# Nanobody edits at the cadherin domain of human Cadherin-6

Target, human Cadherin-6 (cadherin domain): SKLAYILQIREDAQINTTIGSVTAQDPDAARNPVKYSVDRHTDMDRIFNIDSGNGSIFTSKLLDRETLLWHNITVIATEINNPKQSSRVPLYIKVLDVNDNAP

Starting nanobody, numbered sequentially rather than by an antibody scheme: QVQLVESGGGLVQAGGSLRLSCAASGRTFSTLPMAWFRQAPGKEREFVAAVPGSPFTEYADSVKGRFTISRDNAKNTVFLQMNSLKPEDTAVYYCAADDGSGPIYRAGDYNYWGQGTQVTVSS

Co-folded model of the target and the binder:
């Protein structure tokens, strides 16, 4: 019943690369529209961002796998019609090694 | 190929403790997301706990505060320390591993499974 996601991104990803999407809406639950944001305290370097409407997650800075193999950021989904109601969705983002130039 | 073998199950009285182990073998298992699921008779397999990546952990609400998942990469082993056991914890416990993306709690997204170990908690 808890929502949390694992996502993957190549270490050589350009800025504005989409890495995946999340939803805070259970298909069996009430469908109150939400807006998405990143809890900036979990991503102080502002490496990731999220589309507030559709939950698409993308890069805002180049990745450095030698610094971190995993990022743990939190997405906040806030009900548009009831902003005091929000949920927190952990994301575990694995930076993939792309050390080969070919095949 | 990753092979997973669970151990440590058994019969224990309510309030007691057990420690489950999941030994992984294969070439690439130290970085895999790993999880424990359980299945009681007549019920669907349900999420218990996960270690998505070191040092991160996630727990089902029903076990949070009582169970602790941990990973020893040197031994290629994931553990589930189960404290304050209750009769409703009775189930076959399965170790699972995933090499993809998606929700952590969904059993259908895990590619590798052990054969399971029985945990029985008597009142």
């Amino acid at each position: 019943s808890k929502l949390a996601y694992i996502l993957q991104i190549r270490e050589d990803a350009q800025i504005n690369t989409t890495i995946g999407s999340v939803t805070a809406q259970d298909p069996d639950a009430a469908r109150n529209p939400v807006k998405y944001s990143v809890d900036r305290h979990t991503d102080m370097d502002r490496i990731f961002n999220i589309d507030s409407g559709n939950g698409s997650i993308f890069t805002s800075k180049l990745l450095d796998r030698e610094t971190l193999l995993w990022h743990n950021i939190t997405v906040i989904a806030t009900e548009i019609n009831n902003p005091k109601q929000s949920s927190r969705v952990p994301l575990y983002i694995k930076v993939l090694d792309v050390n080969d130039n070919a095949p | 190929q990753v092979q997973l073998v669970e151990s440590g199950g058994g019969l224990v009285q309510a309030g007691g403790s057990l420690r489950l182990s999941c030994a992984a073998s294969g070439r690439t298992f130290s970085t895999l997301p790993m999880a424990w699921f359980r299945q009681a008779p007549g019920k669907e397999r349900e999420f218990v706990a996960a270690v998505p990546g070191s040092p991160f952990t996630e727990y089902a609400d029903s076990v949070k505060g009582r169970f602790t998942i941990s990973r020893d990469n040197a031994k290629n082993t994931v553990f589930l320390q189960m404290n304050s056991l209750k009769p409703e914890d009775t189930a076959v416990y399965y170790c699972a591993a995933d090499d993809g993306s998606g929700p952590i709690y969904r059993a259908g997204d895990y590619n590798y499974w052990g054969q399971g170990t029985q945990v029985t908690v008597s009142s």

All structures and effects described here come from computation, and none has been measured experimentally.

## G53N, S101R and G102R

The G53N, S101R, G102R mutant ranks lower than the starting design, which remains the incumbent. In the incumbent, Gly53 of CDR2 grazes target Trp70, while in CDR3 Ser101 skims target Ile6, Leu7 and Gln8, and Gly102 forms a backbone-to-backbone hydrogen bond with Ile6. Two arginines may crowd this close approach, but the mutant has no reliable pose to confirm it.

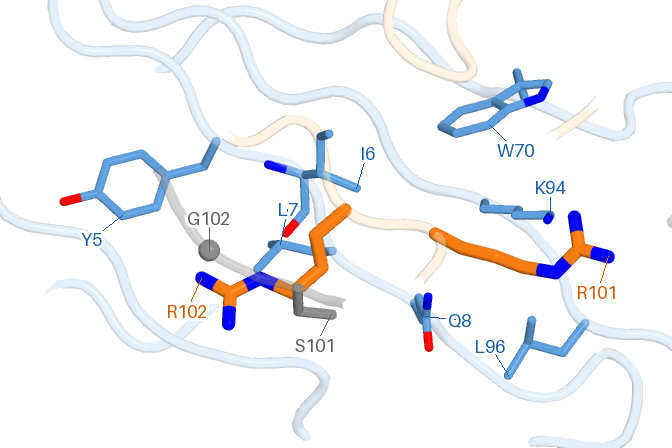
S101R and G102R overlaid on the earlier pose near target Ile6, Leu7 and Gln8, with old side chains gray, new ones orange and target residues blue. In every panel, a dashed line is a polar contact in that particular model; some don't hold up in repeat predictions, and the text doesn't count them.

## G100S, S101N and I104A

With G100S, S101N and I104A, the modelled interaction gets weaker. The incumbent's Gly100 hydrogen-bonds through its backbone to target Gln8, and Ile104 pairs with the backbone of target Ala4 while resting against Ala4, Ile6 and Tyr92. Alanine would cover less of this hydrophobic patch, although the pose is uncertain and no edit is isolated.

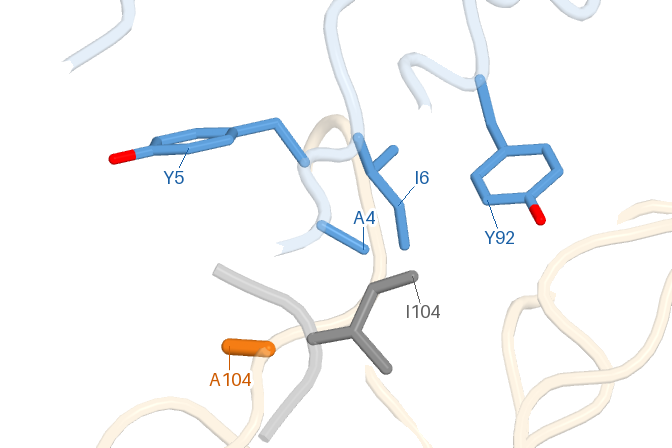
I104A overlaid on the earlier pose beside target Ala4, Ile6 and Tyr92.

## G102S

G102S alone is predicted to diminish binding. Serine could in principle keep the backbone bond to target Ile6, so the cost may lie in loop shape or fit. With no dependable pose, the cause stays open.

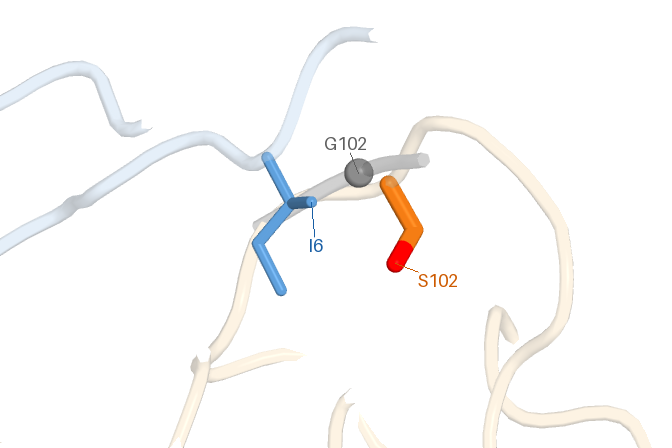
G102S beside target Ile6.

## S101P

S101P leaves the ranking about level, and the incumbent stays. Ser101 only brushes the target's Ile6–Gln8 stretch, so there may be little to lose, though the proline's placement is uncertain.

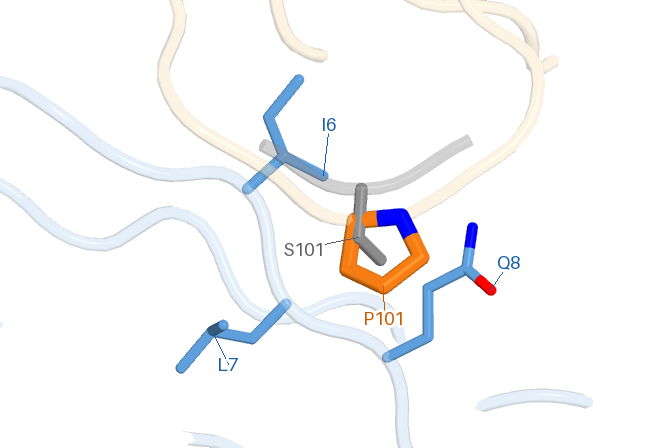
S101P beside target Ile6, Leu7 and Gln8.

## T57S, E58Y and G102V

The mutant carrying T57S, E58Y and G102V is less likely to bind, by the model, and cannot be placed with confidence. In CDR2 of the incumbent, Thr57 grazes target Tyr92, while Glu58 lies against that ring and hydrogen-bonds to it. Replacing the carboxylate may disrupt this bond, or the branched Val102 may hinder backbone pairing with target Ile6.

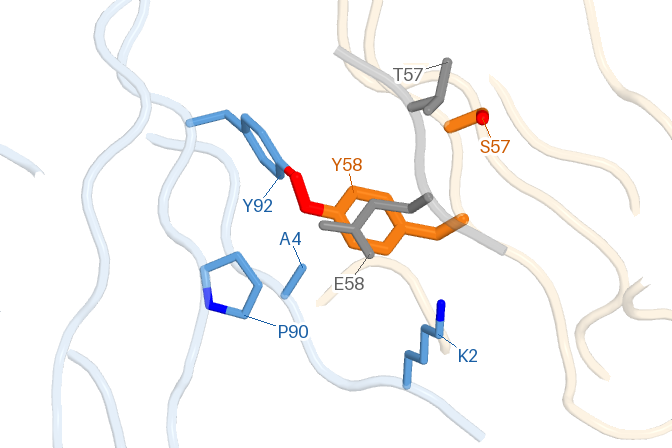
E58Y and T57S near target Ala4, Pro90 and Tyr92.

## G100P, G102V, I104F and Y110P

Together, G100P, G102V, I104F and Y110P decrease predicted affinity and give no trustworthy pose. The binder's Tyr110 has no lasting target contact, but the other three positions supply backbone bonds to target Gln8, Ile6 and Ala4. Prolines and bulkier side chains plausibly distort this stretch of CDR3.

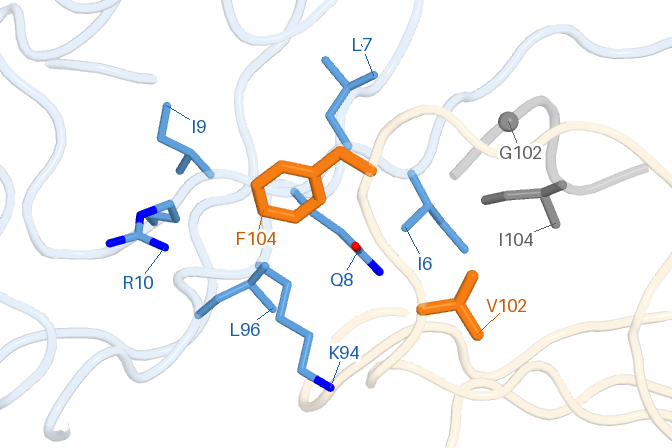
I104F and G102V overlaid on the earlier pose, with target Ile6, Leu7, Gln8 and Lys94.

## I104V and Y105R

With I104V and Y105R, the modelled interaction gets much stronger, and this mutant becomes the incumbent. Val104 keeps the backbone bond to target Ala4 and all of isoleucine's packing partners, and adds target Tyr5. Arg105 trades tyrosine's contact with target Leu3 for one with Lys2, despite their like charges. Elsewhere, the binder's Thr31 gains packing and a hydrogen bond with target Lys94, while Gly100 loses its bond to Gln8. The shorter valine may seat the loop better, but the edits are not tested separately.

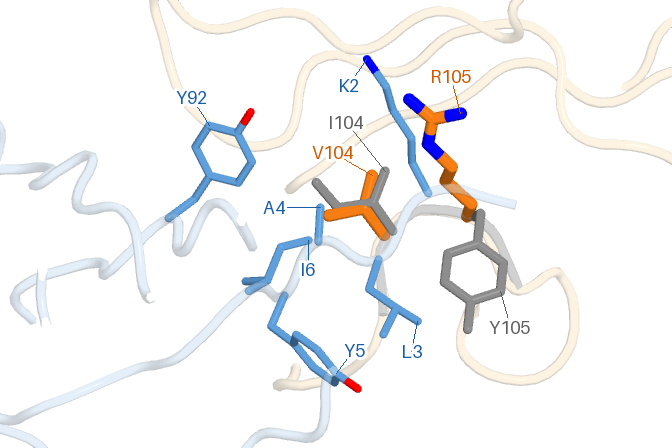
I104V and Y105R among target Lys2, Leu3, Ala4, Tyr5, Ile6 and Tyr92.

## P33A, P52I, S54E and R105Y

The combination of P33A, P52I, S54E and R105Y ranks higher and is carried forward. Ile52 keeps proline's contacts with target Ile6 and Tyr92 and also reaches Trp70, while Ala33 in CDR1 largely withdraws from Ile6. Glu54 gives up serine's faint contact with Trp70. The restored Tyr105 hydrogen-bonds to target Lys2 and lies against Lys2 and Leu3. The binder's Asp99 gains a backbone bond to target Gln8, and Val104 leaves Tyr92. Wider hydrophobic coverage and relief of charge repulsion could both contribute.

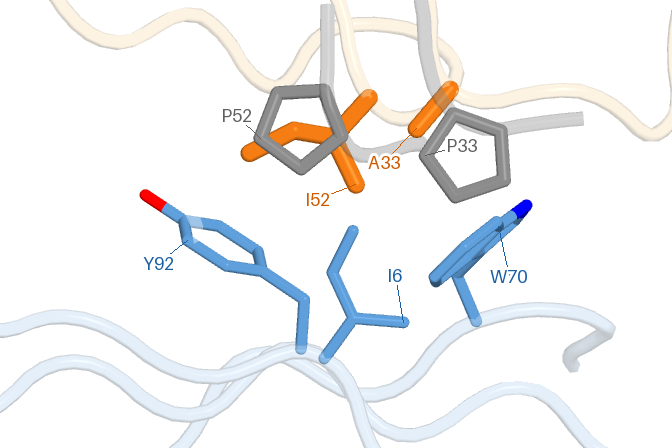
P52I and P33A beside target Ile6, Trp70 and Tyr92.

## P103R

P103R is predicted to boost binding and joins the incumbent. Like proline, Arg103 rests on target Tyr5, and the binder's Tyr105 now also touches target Ala4. Arginine's long side chain suits an aromatic face, and removing proline may let the loop settle, though the contacts change little.

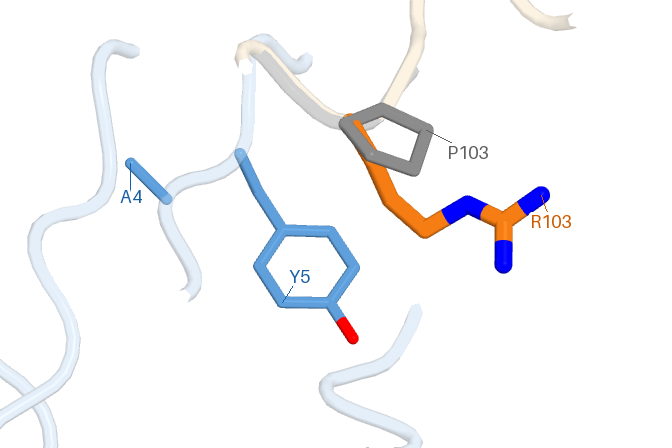
P103R beside target Ala4 and Tyr5.

## T31L, Y59S and G102N

T31L, Y59S and G102N leave predicted affinity essentially unchanged and are not kept. Leu31 loses the backbone bond that Thr31 makes to target Lys94, while the neighboring Leu32 gains contact with target Ile6, Gln8 and Trp70, perhaps in compensation. Ser59 and Asn102 preserve the backbone bonds to target Lys2 and Ile6, respectively. Position 102 can therefore accept a side chain in this setting.

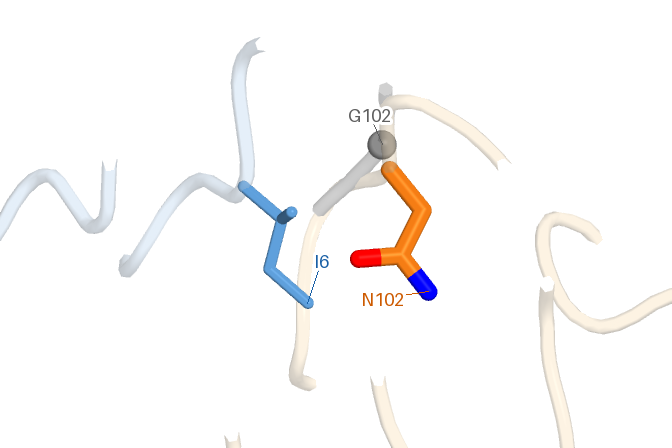
G102N beside target Ile6.

## S101M and V104Q

S101M with V104Q ranks far lower, and no reliable pose emerges. In the incumbent, Ser101 now lies against target Leu7 and hydrogen-bonds to the Gln8 backbone, while Val104 covers target Ala4 and Ile6. Methionine lacks the hydroxyl, and glutamine would bring a polar amide to a nonpolar patch; either could be costly.

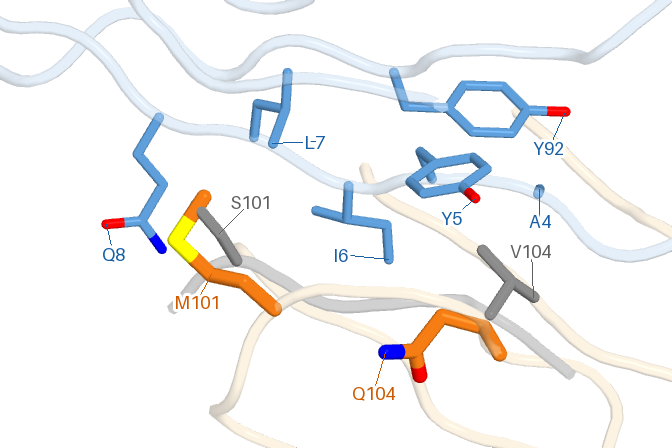
V104Q and S101M near target Ala4, Ile6, Leu7 and Gln8.

## A33G and I52V

After A33G and I52V, predicted affinity decreases sharply. Gly33 loses only a marginal contact with target Ile6, and Val52 still meets target Ile6, Trp70 and Tyr92, so the contacts do not explain so large a drop. Smaller side chains may pack more loosely, or glycine may make CDR1 too flexible.

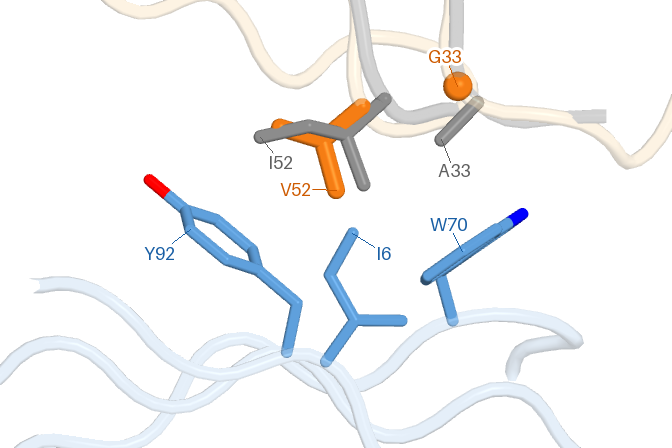
I52V and A33G beside target Ile6, Trp70 and Tyr92.

## P55G, D98M and S101P

The P55G, D98M, S101P mutant is more likely to bind, by the model, and replaces the incumbent. Met98 packs against target Ile6, which aspartate only grazed. Pro101 exchanges serine's Leu7 contact and hydrogen bond for packing against target Gln8, while position 55 stays clear of the target. The binder's Leu32 gains target Ile6, Gln8 and Trp70, as Thr31 loses its backbone bond to Lys94. A more hydrophobic enclosure of Ile6 is a plausible reason for the gain, which cannot be assigned to one edit.

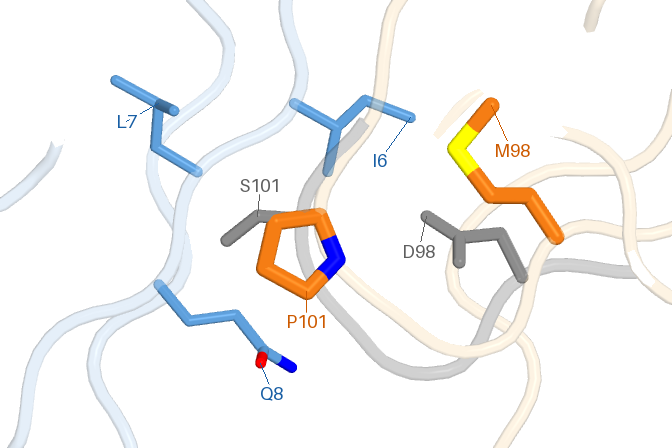
S101P and D98M beside target Ile6, Leu7 and Gln8.

## P101L and G102N

With P101L and G102N, the modelled interaction gets much weaker. Asn102 keeps the backbone pairing with target Ile6 and adds packing and another hydrogen bond there. However, Leu101 loses proline's contact with target Gln8, Met98 comes off Ile6, and Leu32 comes off target Lys94. Since asparagine was tolerated earlier, losing Pro101 may be the larger problem, although Asn102 could also compete with the newly added Met98.

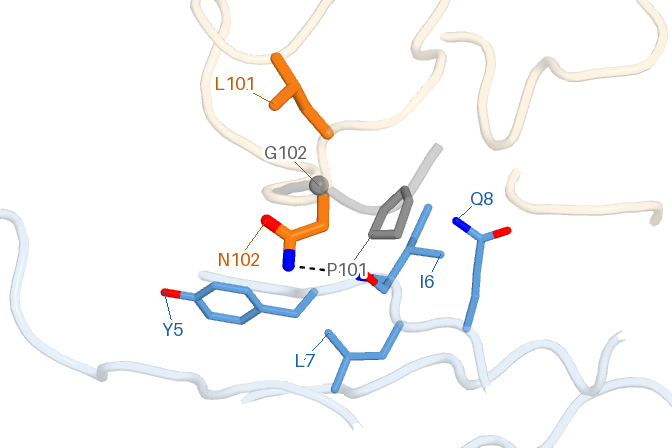
G102N and P101L along target Tyr5, Ile6, Leu7 and Gln8.

## V104F

V104F alone is predicted to diminish binding greatly. Phe104 still touches target Ala4 but loses the backbone bond to it and the contact with Ile6. Target Lys2 also loses its hydrogen bonds with the binder's Tyr59 and Tyr105 and its salt bridge with Asp61. The ring appears too bulky for this site and may lever the neighboring interface apart.

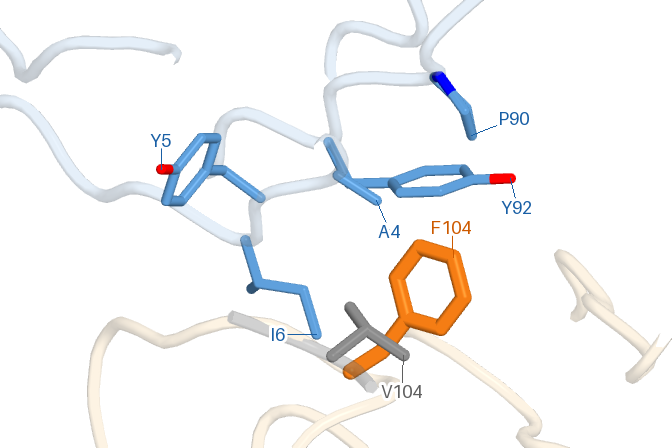
V104F near target Ala4, Ile6 and Tyr92.

## L32H and Y105G

The L32H, Y105G mutant ranks far lower than the incumbent. Leu32 spans target Ile6, Gln8, Trp70 and Lys94, whereas the more polar His32 only skims Lys94. Gly105 gives up tyrosine's hydrogen bond to target Lys2 and its packing along Lys2, Leu3 and Ala4. The binder's Ile52 also loses target Ile6, Phe56 loses Trp70, and Tyr59 loses its bond to Lys2. New hydrogen bonds from Thr31 to target Trp70 and Lys94 apparently cannot offset these losses.

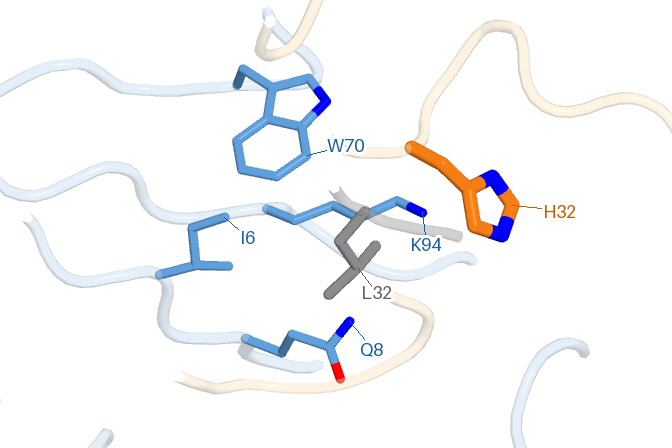
L32H near target Ile6, Gln8, Trp70 and Lys94.

## The final design and the target's preferences

The best design overall is the P55G, D98M, S101P mutant, which also inherits P33A, P52I, S54E, P103R and I104V. It ranks far higher than the starting nanobody, and its interface is predicted with confidence.

Final sequence: QVQLVESGGGLVQAGGSLRLSCAASGRTFSTLAMAWFRQAPGKEREFVAAVIGEGFTEYADSVKGRFTISRDNAKNTVFLQMNSLKPEDTAVYYCAAMDGPGRVYRAGDYNYWGQGTQVTVSS

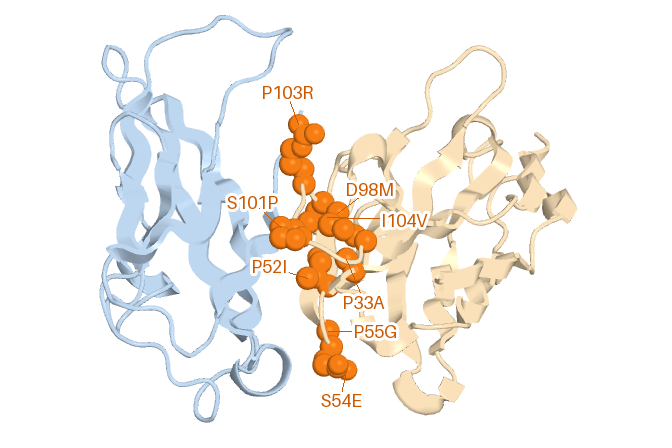
The final complex, with the target pale blue, the binder pale orange and side chains that differ from the start as orange spheres.

The predictions favor a CDR3 that pairs its backbone with target Ala4 and Ile6 through Val104 and Gly102. Position 104 suits a compact, branched hydrophobic side chain, and 102 is safest as glycine, though asparagine is tolerated in one setting. Arginine is preferred to proline at 103, against target Tyr5, and Pro101 is accommodated beside target Gln8.

The modelled interface also favors nonpolar coverage of target Ile6, Trp70 and Tyr92, shared among the binder's Leu32, Ile52, Phe56 and Met98, with Glu58 hydrogen-bonding to Tyr92. Target Lys2 is met by the acidic Asp61, the Tyr59 backbone and Tyr105, although the binder's Lys64 remains a like charge nearby.

The clearest edits to avoid are phenylalanine at 104 and, at least in the starting loop, serine at 102. On evidence from combined edits, the predictions also disfavor alanine or glutamine at 104, long side chains at 101, shrinking Ala33 and Ile52 together, and giving up Leu32 and Tyr105.